Reshaping a minibinder against a Spirosoma DUF4468 protein

The surface that this binder covers, on a DUF4468 domain-containing protein from Spirosoma, is built mostly of beta strands. It offers a hydrophobic patch of leucine, valine, alanine and tryptophan, along with polar side chains and backbone groups free to form hydrogen bonds. All the structures and binding effects described here are computed, and none has been measured.

The target sequence is: MNARVYLFLVLACLSGKPVSAQWRLLYHSQDINKQQDTSHTTNQITSIESRGVLSKYLVVQYAQIKRKLIAKKSVWGLVDGQGAIWRSYQKELFLVLRYNGGWVEYVVNRPVRTRLTATYAASMYSRTLDSKITSSWTKAMEEIPPGHISR

The starting binder, 75 residues long, is: MERLLELLKGILVDVREKESYVMLQAKKSKDTKKIKERVRQIFRELQKESDEYSRVVVYEEGDYIFIVIVKRLKQ

In silico complex, binder last:
Amino acid sequence: MNARVYLFLVLACLSGKPVSAQWRLLYHSQDINKQQDTSHTTNQITSIESRGVLSKYLVVQYAQIKRKLIAKKSVWGLVDGQGAIWRSYQKELFLVLRYNGGWVEYVVNRPVRTRLTATYAASMYSRTLDSKITSSWTKAMEEIPPGHISR
Amino acid sequence: MERLLELLKGILVDVREKESYVMLQAKKSKDTKKIKERVRQIFRELQKESDEYSRVVVYEEGDYIFIVIVKRLKQ
Repeated sequence: MNARVYLFLVLACLSGKPVSAQWRLLYHSQDINKQQDTSHTTNQITSIESRGVLSKYLVVQYAQIKRKLIAKKSVWGLVDGQGAIWRSYQKELFLVLRYNGGWVEYVVNRPVRTRLTATYAASMYSRTLDSKITSSWTKAMEEIPPGHISR
Repeated sequence: MERLLELLKGILVDVREKESYVMLQAKKSKDTKKIKERVRQIFRELQKESDEYSRVVVYEEGDYIFIVIVKRLKQ
């Protein structure tokens, strides 16, 4: 093995380190902290996409089996290849910025009505990982119904 | 931060700074993969200079690259 090939392999290993998180679907919000078993290579997810034409579904690619369409409503969210957490809510994916301070903060991309070529990143909030998401922090905090806990 | 803005010169569409994060929106191109890698590289350099930022999330949606730089909360 010549020196160029050796340096490439070493640099490739170093370059691959920053994004080493495993893609996974989160069926419940409690699944965020469940990351024990990585031995199932045939079911390893290689990517998850949300496509506009398939707005109800996530397109889940696997290493060794046929891709699947998974209903967005059937999951709480997902973890992507860089370890970021995304919540599925009303057919949209919301990037979770924080969730450990008594409330949850998100970023979502919205179309700008007056600009055809741009999207708008908006801050969104919820009281818990399972409560409604809204653009108003005040409304998010006010709409925690005690009786809703039974669900 | 200046290095990220220089990297995105010519393709930057929007910059939003909020209390808890900074968001950069850039146009996609055939160099998108290289740009995403350079963003992460520059962010690691930024973290060596300051404790202000905790992480970066880089993703594509539609015709754009989104770069969300999460600020570290004060306790």

The binder lays four strands against this surface. Its Tyr21, Val57, Tyr59 and Val68 cover the hydrophobic patch, while its Ser20, Arg55, Val58 and Lys71 supply hydrogen bonds. Each variant is built on the best design so far, the baseline, and compared with it.

The first variant changes arginine 55 to valine, glutamate 61 to asparagine and phenylalanine 66 to serine. On the binder's third strand, Arg55 hydrogen-bonds to the backbone of target Val96 and Leu97, and Glu61 lies against target Asn109. Phe66, on the fourth, covers target Asn109 and Thr119. Predicted binding goes sharply downward. No reliable complex emerges, so I can only infer that losing the arginine's bonds and the aromatic packing together is too costly.

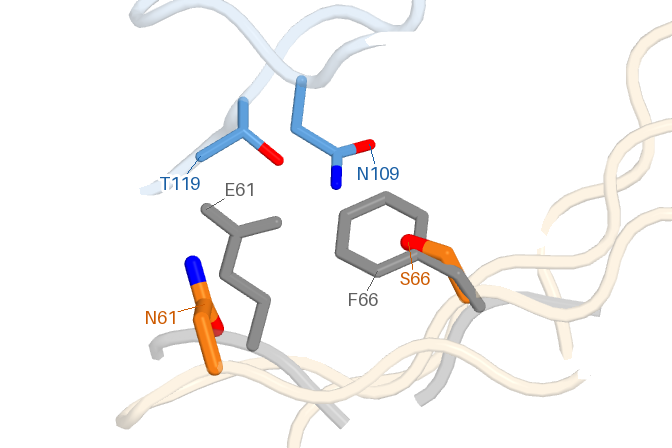
Glutamate 61 to asparagine and phenylalanine 66 to serine are laid onto the earlier pose, with old side chains gray, new ones orange, and target Asn109 and Thr119 blue. Each close-up shows one of several predicted models, with close polar atoms joined by dashes; the text goes by what most predictions agree on, which may be fewer bonds.

Next come arginine 55 to phenylalanine, tyrosine 59 to phenylalanine and leucine 73 to tryptophan. Arg55 holds the target backbone, Tyr59 on the same strand rests on target Trp86 and hydrogen-bonds to Asn109, and Leu73, in a loop, leans on target Arg98. Introduced together, these replacements give a predicted affinity that is badly compromised. The binder cannot be placed with confidence, and the blame cannot be divided.

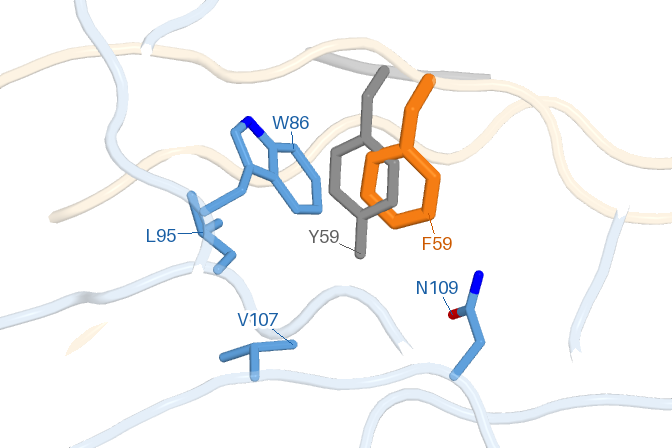
Tyrosine 59 to phenylalanine is shown with target Trp86, Leu95, Val107 and Asn109.

Tyrosine 59 to phenylalanine alone removes the hydroxyl beside target Asn109. The model suggests that this leaves affinity about where it was. The ring gives up Asn109 but stays on target Trp86, so the hydrogen bond seems dispensable, and the previous loss more likely involves binder position 55 or 73.

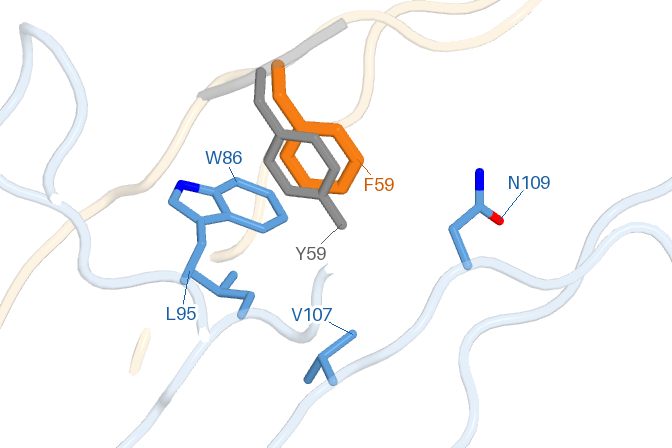
The single replacement of tyrosine 59 to phenylalanine is seen beside target Trp86 and Asn109.

Another variant changes glutamate 37 to alanine, valine 58 to lysine and valine 68 to alanine. Glu37, in the second helix, has no steady target contact. Val58 bonds through its backbone to target Gln82, and Val68, on the fourth strand, sits on target Leu95. This variant is expected to bind far more weakly than the baseline. It finds no convincing position. Uncovering Leu95 is a plausible cause, although the new lysine could also contribute.

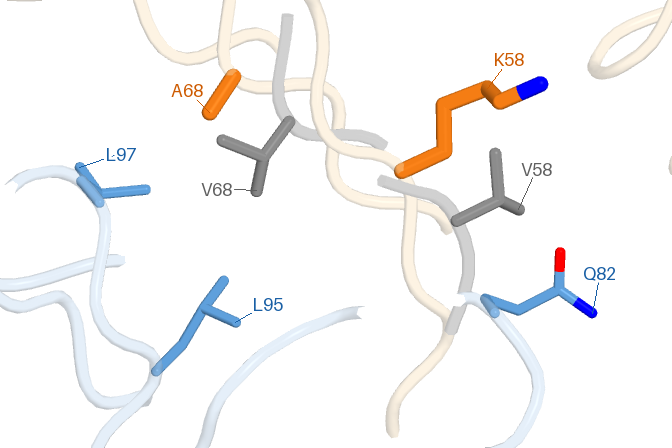
Valine 68 to alanine and valine 58 to lysine appear with target Gln82, Leu95 and Leu97.

Valine 70 to tryptophan enlarges a fourth-strand residue that only grazes target Leu97 and Arg98. Predicted binding moves in neither direction. The tryptophan packs against target Leu95 and Leu97 and bonds to the Leu97 backbone. However, binder Arg55 leaves the backbone of target Val96 and Leu97 for that of Gly83, and binder Val57 loses target Leu95. The large ring apparently displaces about as much as it adds, and it is not kept.

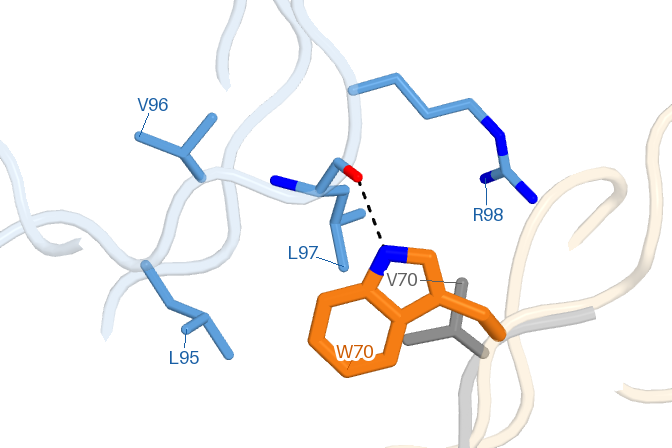
Valine 70 to tryptophan is shown against target Leu95, Val96, Leu97 and Arg98.

Arginine 44 to serine comes with phenylalanine 66 to methionine and valine 68 to methionine. Arg44, in the second helix, just brushes target Pro18, while Phe66 covers target Asn109 and Thr119 and Val68 covers target Leu95. With these in the binder, computed affinity is severely compromised. There is no trustworthy complex to inspect, but flexible methionines may fit less well than a flat ring and a compact, strand-favoring valine.

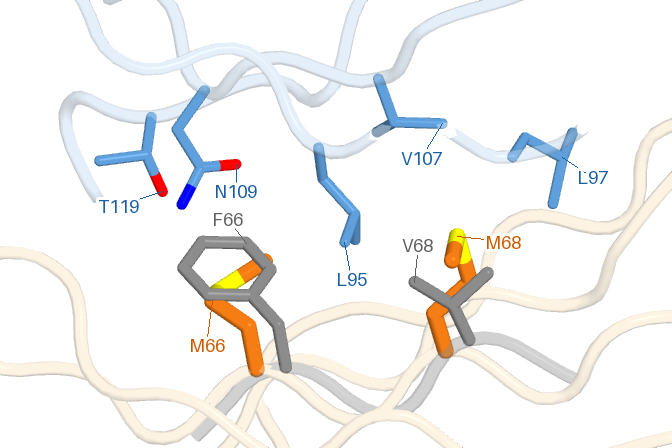
Valine 68 to methionine and phenylalanine 66 to methionine are drawn with target Leu95, Leu97, Val107, Asn109 and Thr119.

Still on the starting design, a variant changes tyrosine 21 to phenylalanine, glutamine 41 to glutamate and tyrosine 64 to phenylalanine. Tyr21, on the second strand, lies on target Leu97 and Val107 and hydrogen-bonds to Ser123. Gln41, in the second helix, has no lasting contact, and Tyr64, on the fourth strand, touches target Ala118. The model puts affinity higher than before, and all three replacements enter the baseline.

Phe21 loses the hydrogen bond but keeps its packing and adds target Ala121. Phe64 shifts to target Thr117, and Glu41 still has no steady partner. Elsewhere, binder Arg40 gains a bond to target Gln82, and binder Glu61 leaves target Asn109. A nonpolar ring plausibly suits the leucine, valine and alanine around position 21, but no variant isolates that effect.

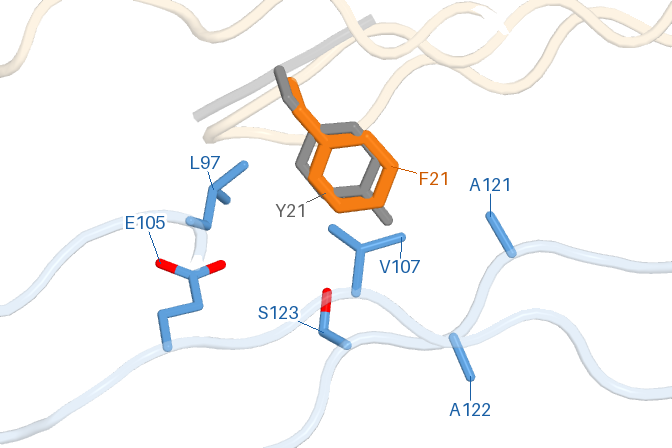
Tyrosine 21 to phenylalanine is shown among target Leu97, Val107, Ala121 and Ser123.

Lysine 18 to glycine removes a binder loop side chain in only light contact with target Ala121. The variant is predicted to bind much more weakly than the baseline. It has no dependable placement, which so slight a contact does not explain. Glycine may loosen the loop that leads into binder Ser20 and Phe21.

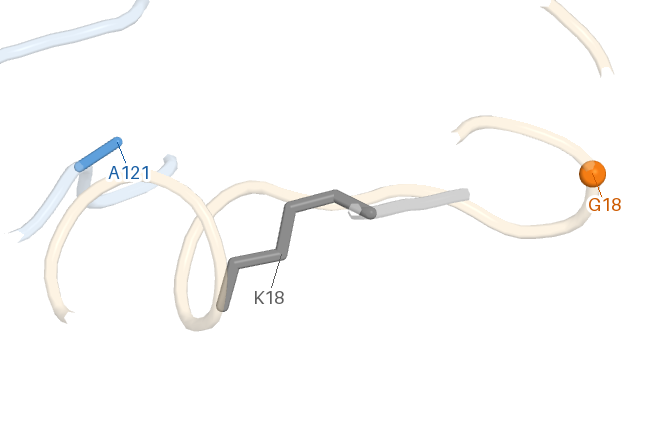
Lysine 18 to glycine is laid onto the earlier pose near target Ala121.

Phenylalanine 21 to isoleucine is combined with lysine 71 to tryptophan and leucine 73 to glutamine. Phe21 covers target Leu97, Val107 and Ala121. The other two hold target Arg98, Lys71 by a backbone hydrogen bond and Leu73 by packing. The direction of predicted binding is steeply downward. The complex is too uncertain to read, though isoleucine may fail to span the ring's patch, and the hold on Arg98 may suffer too.

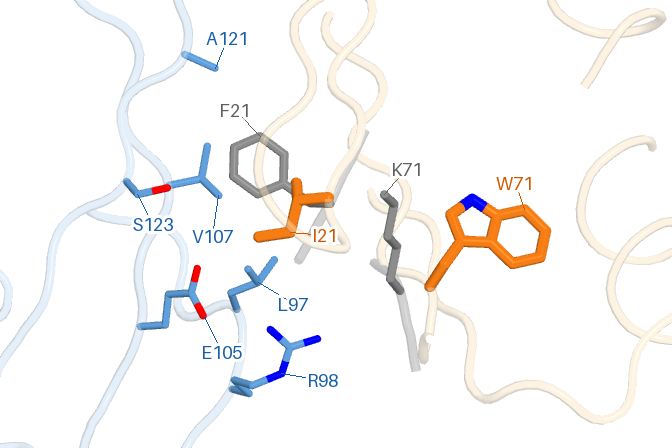
Phenylalanine 21 to isoleucine and lysine 71 to tryptophan are laid onto the earlier pose by target Leu97, Arg98, Val107 and Ala121.

Phenylalanine 66 to histidine puts a smaller, polar ring in place of the one on target Asn109 and Thr119. Introduced alone, it gives a modelled affinity that is essentially conserved. Histidine only skims both residues, which suggests that tight packing here is not essential. The baseline keeps Phe66.

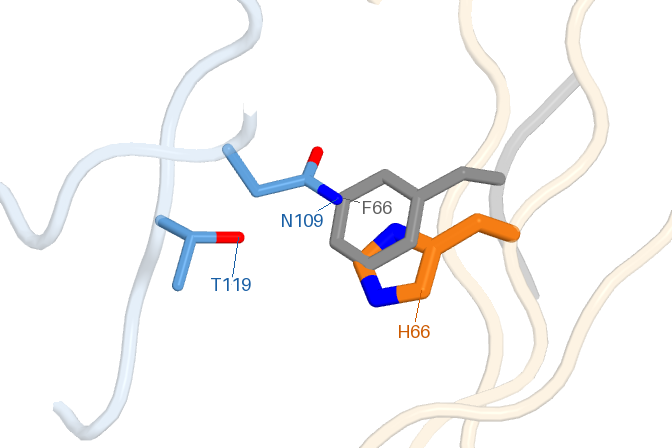
Phenylalanine 66 to histidine is shown with target Asn109 and Thr119.

Arginine 16 to glutamine alters the first strand, where the baseline's arginine makes only glancing contact with target Thr119 and Tyr120. The model suggests that this leaves affinity higher than before, and Gln16 is carried forward. It hydrogen-bonds to target Thr119 and the Ala121 backbone, and packs against Ala121. Binder Ser20 gains a bond to target Ser123 and binder Phe21 reaches target Ala122, while binder Tyr59 loses its bond to target Asn109. The shorter amide, able both to donate and to accept hydrogen bonds, probably matches this target strand better than arginine does.

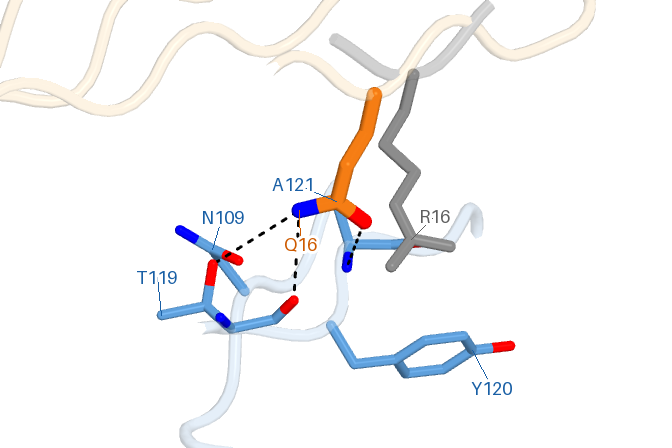
Arginine 16 to glutamine appears beside target Asn109, Thr119, Tyr120 and Ala121.

The next replacements are aspartate 14 to glutamate, arginine 55 to methionine and phenylalanine 66 to leucine. Asp14, on the first strand, grazes target Thr119, Arg55 bonds to the backbone of target Val96 and Leu97, and Phe66 rests on target Asn109. This variant is expected to show weaker binding than the baseline.

Leu66 keeps the Asn109 contact and Glu14 brushes target Thr117, but Met55 cannot make the arginine's bonds, which I take as the likeliest cost. The recently gained contacts with target Ala122 and Ser123 also go, although binder Tyr59 regains its bond and binder Phe64 meets target Ala118.

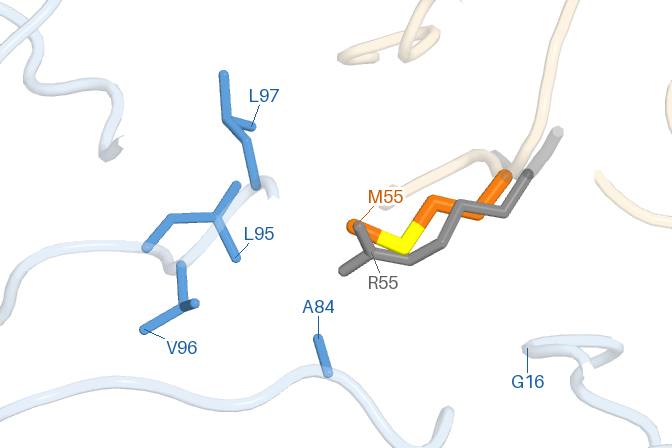
Arginine 55 to methionine is shown with target Ala84, Leu95, Val96 and Leu97.

Serine 20 to aspartate changes a loop residue that bonds to target Arg98 through its backbone, and also to target Glu105 and Ser123. Predicted binding goes downward. Aspartate forms a salt bridge with Arg98, but those hydrogen bonds disappear and its negative charge lies close to Glu105. Binder Phe21 also loses target Ala122. Repulsion and lost bonds seem to outweigh the new ion pair.

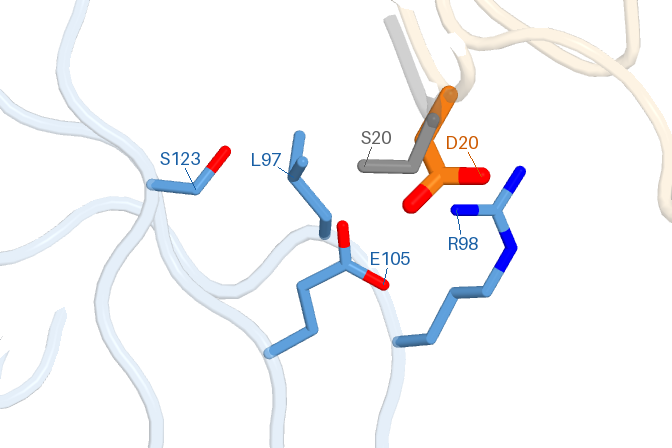
Serine 20 to aspartate is drawn with target Leu97, Arg98, Glu105 and Ser123.

Glycine 10 to proline accompanies methionine 23 to asparagine and valine 56 to isoleucine. Gly10 is a loop residue without a steady target partner, Met23 on the second strand lies against target Asn109 and Ala121, and Val56 on the third hardly reaches target Gln82. Together they give a computed affinity that is about conserved, and none is kept. Asn23 bonds to target Asn109 while staying on Ala121, and the other two add no contacts. Binder Tyr59 regains its bond and binder Arg40 packs against target Gln82, but losses at target Ala122 and Ser123 may cancel these gains.

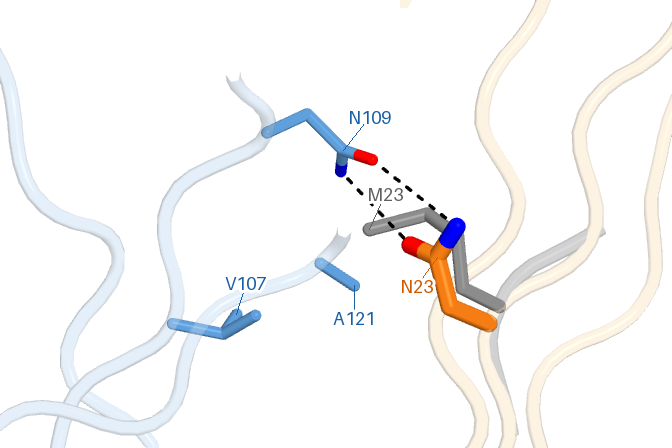
Methionine 23 to asparagine is shown near target Val107, Asn109 and Ala121.

Glutamine 16 to leucine comes with arginine 55 to tyrosine and phenylalanine 66 to tyrosine. Gln16 hydrogen-bonds to target Thr119 and Ala121, Arg55 to the backbone of target Val96 and Leu97, and Phe66 lies on target Asn109. The model suggests that these replacements leave affinity far lower than before. No credible complex forms, but I suspect the cost lies in disturbing both sets of hydrogen bonds at once.

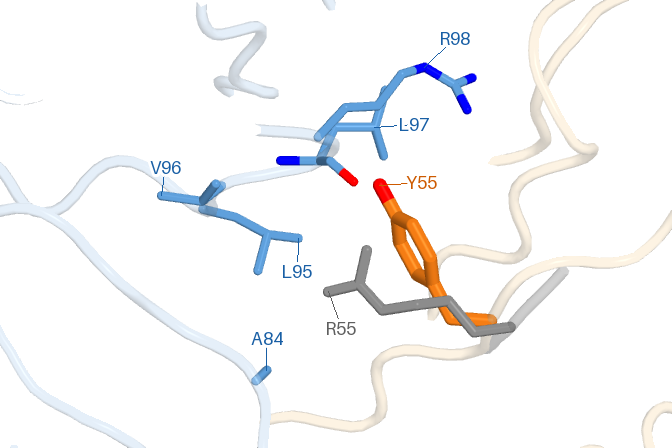
Arginine 55 to tyrosine is laid onto the earlier pose beside target Ala84, Leu95, Val96, Leu97 and Arg98.

Methionine 23 to asparagine also appears with glutamate 52 to leucine and valine 58 to isoleucine. Met23 again starts on target Asn109 and Ala121, Glu52 in a loop has no stable contact, and Val58 makes the backbone bond to target Gln82. This variant is expected to bind on par with the baseline, which stands. Asn23 behaves as before, Leu52 finds no partner, and Ile58 keeps the backbone bond. The gains and losses of the earlier Asn23 variant recur, while binder Val68 adds target Val107 and binder Ser20 loses its bond to target Arg98. Again this looks like an even trade.

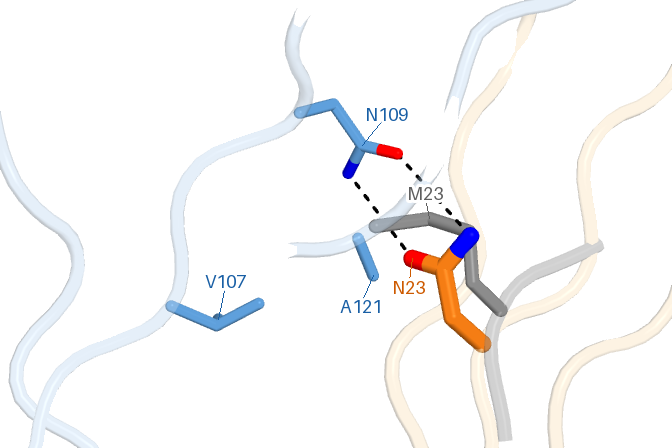
Methionine 23 to asparagine is drawn in this variant with target Val107, Asn109 and Ala121.

The best design overall carries arginine 16 to glutamine, tyrosine 21 to phenylalanine, glutamine 41 to glutamate and tyrosine 64 to phenylalanine. It is predicted to bind far better than the starting binder, through a confidently modelled interface.

Its sequence is: MERLLELLKGILVDVQEKESFVMLQAKKSKDTKKIKERVREIFRELQKESDEYSRVVVYEEGDFIFIVIVKRLKQ

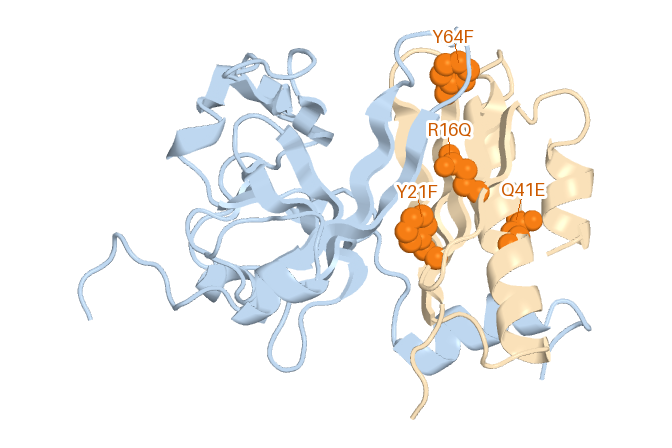
The whole final complex is shown with the target pale blue, the binder pale orange and the side chains that differ from the start as orange spheres.

For this target, the predictions favor a hydrophobic binder face held in place by hydrogen bonds. On the binder, that means a nonpolar ring at position 21 over target Leu97, Val107, Ala121 and Ala122, compact valines at 57 and 68 on target Leu95, and an aromatic ring at 59 on target Trp86. The favored polar residues are glutamine at 16 for target Thr119 and Ala121, serine at 20 for target Arg98, Glu105 and Ser123, and arginine at 55 for the backbone of target Val96 and Leu97. The binder's backbone at 58 and 71 adds bonds to target Gln82 and Arg98, and its Leu73 rests on that arginine.

The model tolerates asparagine at binder position 23, phenylalanine at 59, histidine at 66 and tryptophan at 70, without a gain. It disfavors glycine at 18 and aspartate at 20, next to target Glu105. Every variant that replaces binder Arg55, Val68 or Leu73 is also predicted to bind more weakly, so these seem best left alone, although none is ever changed by itself.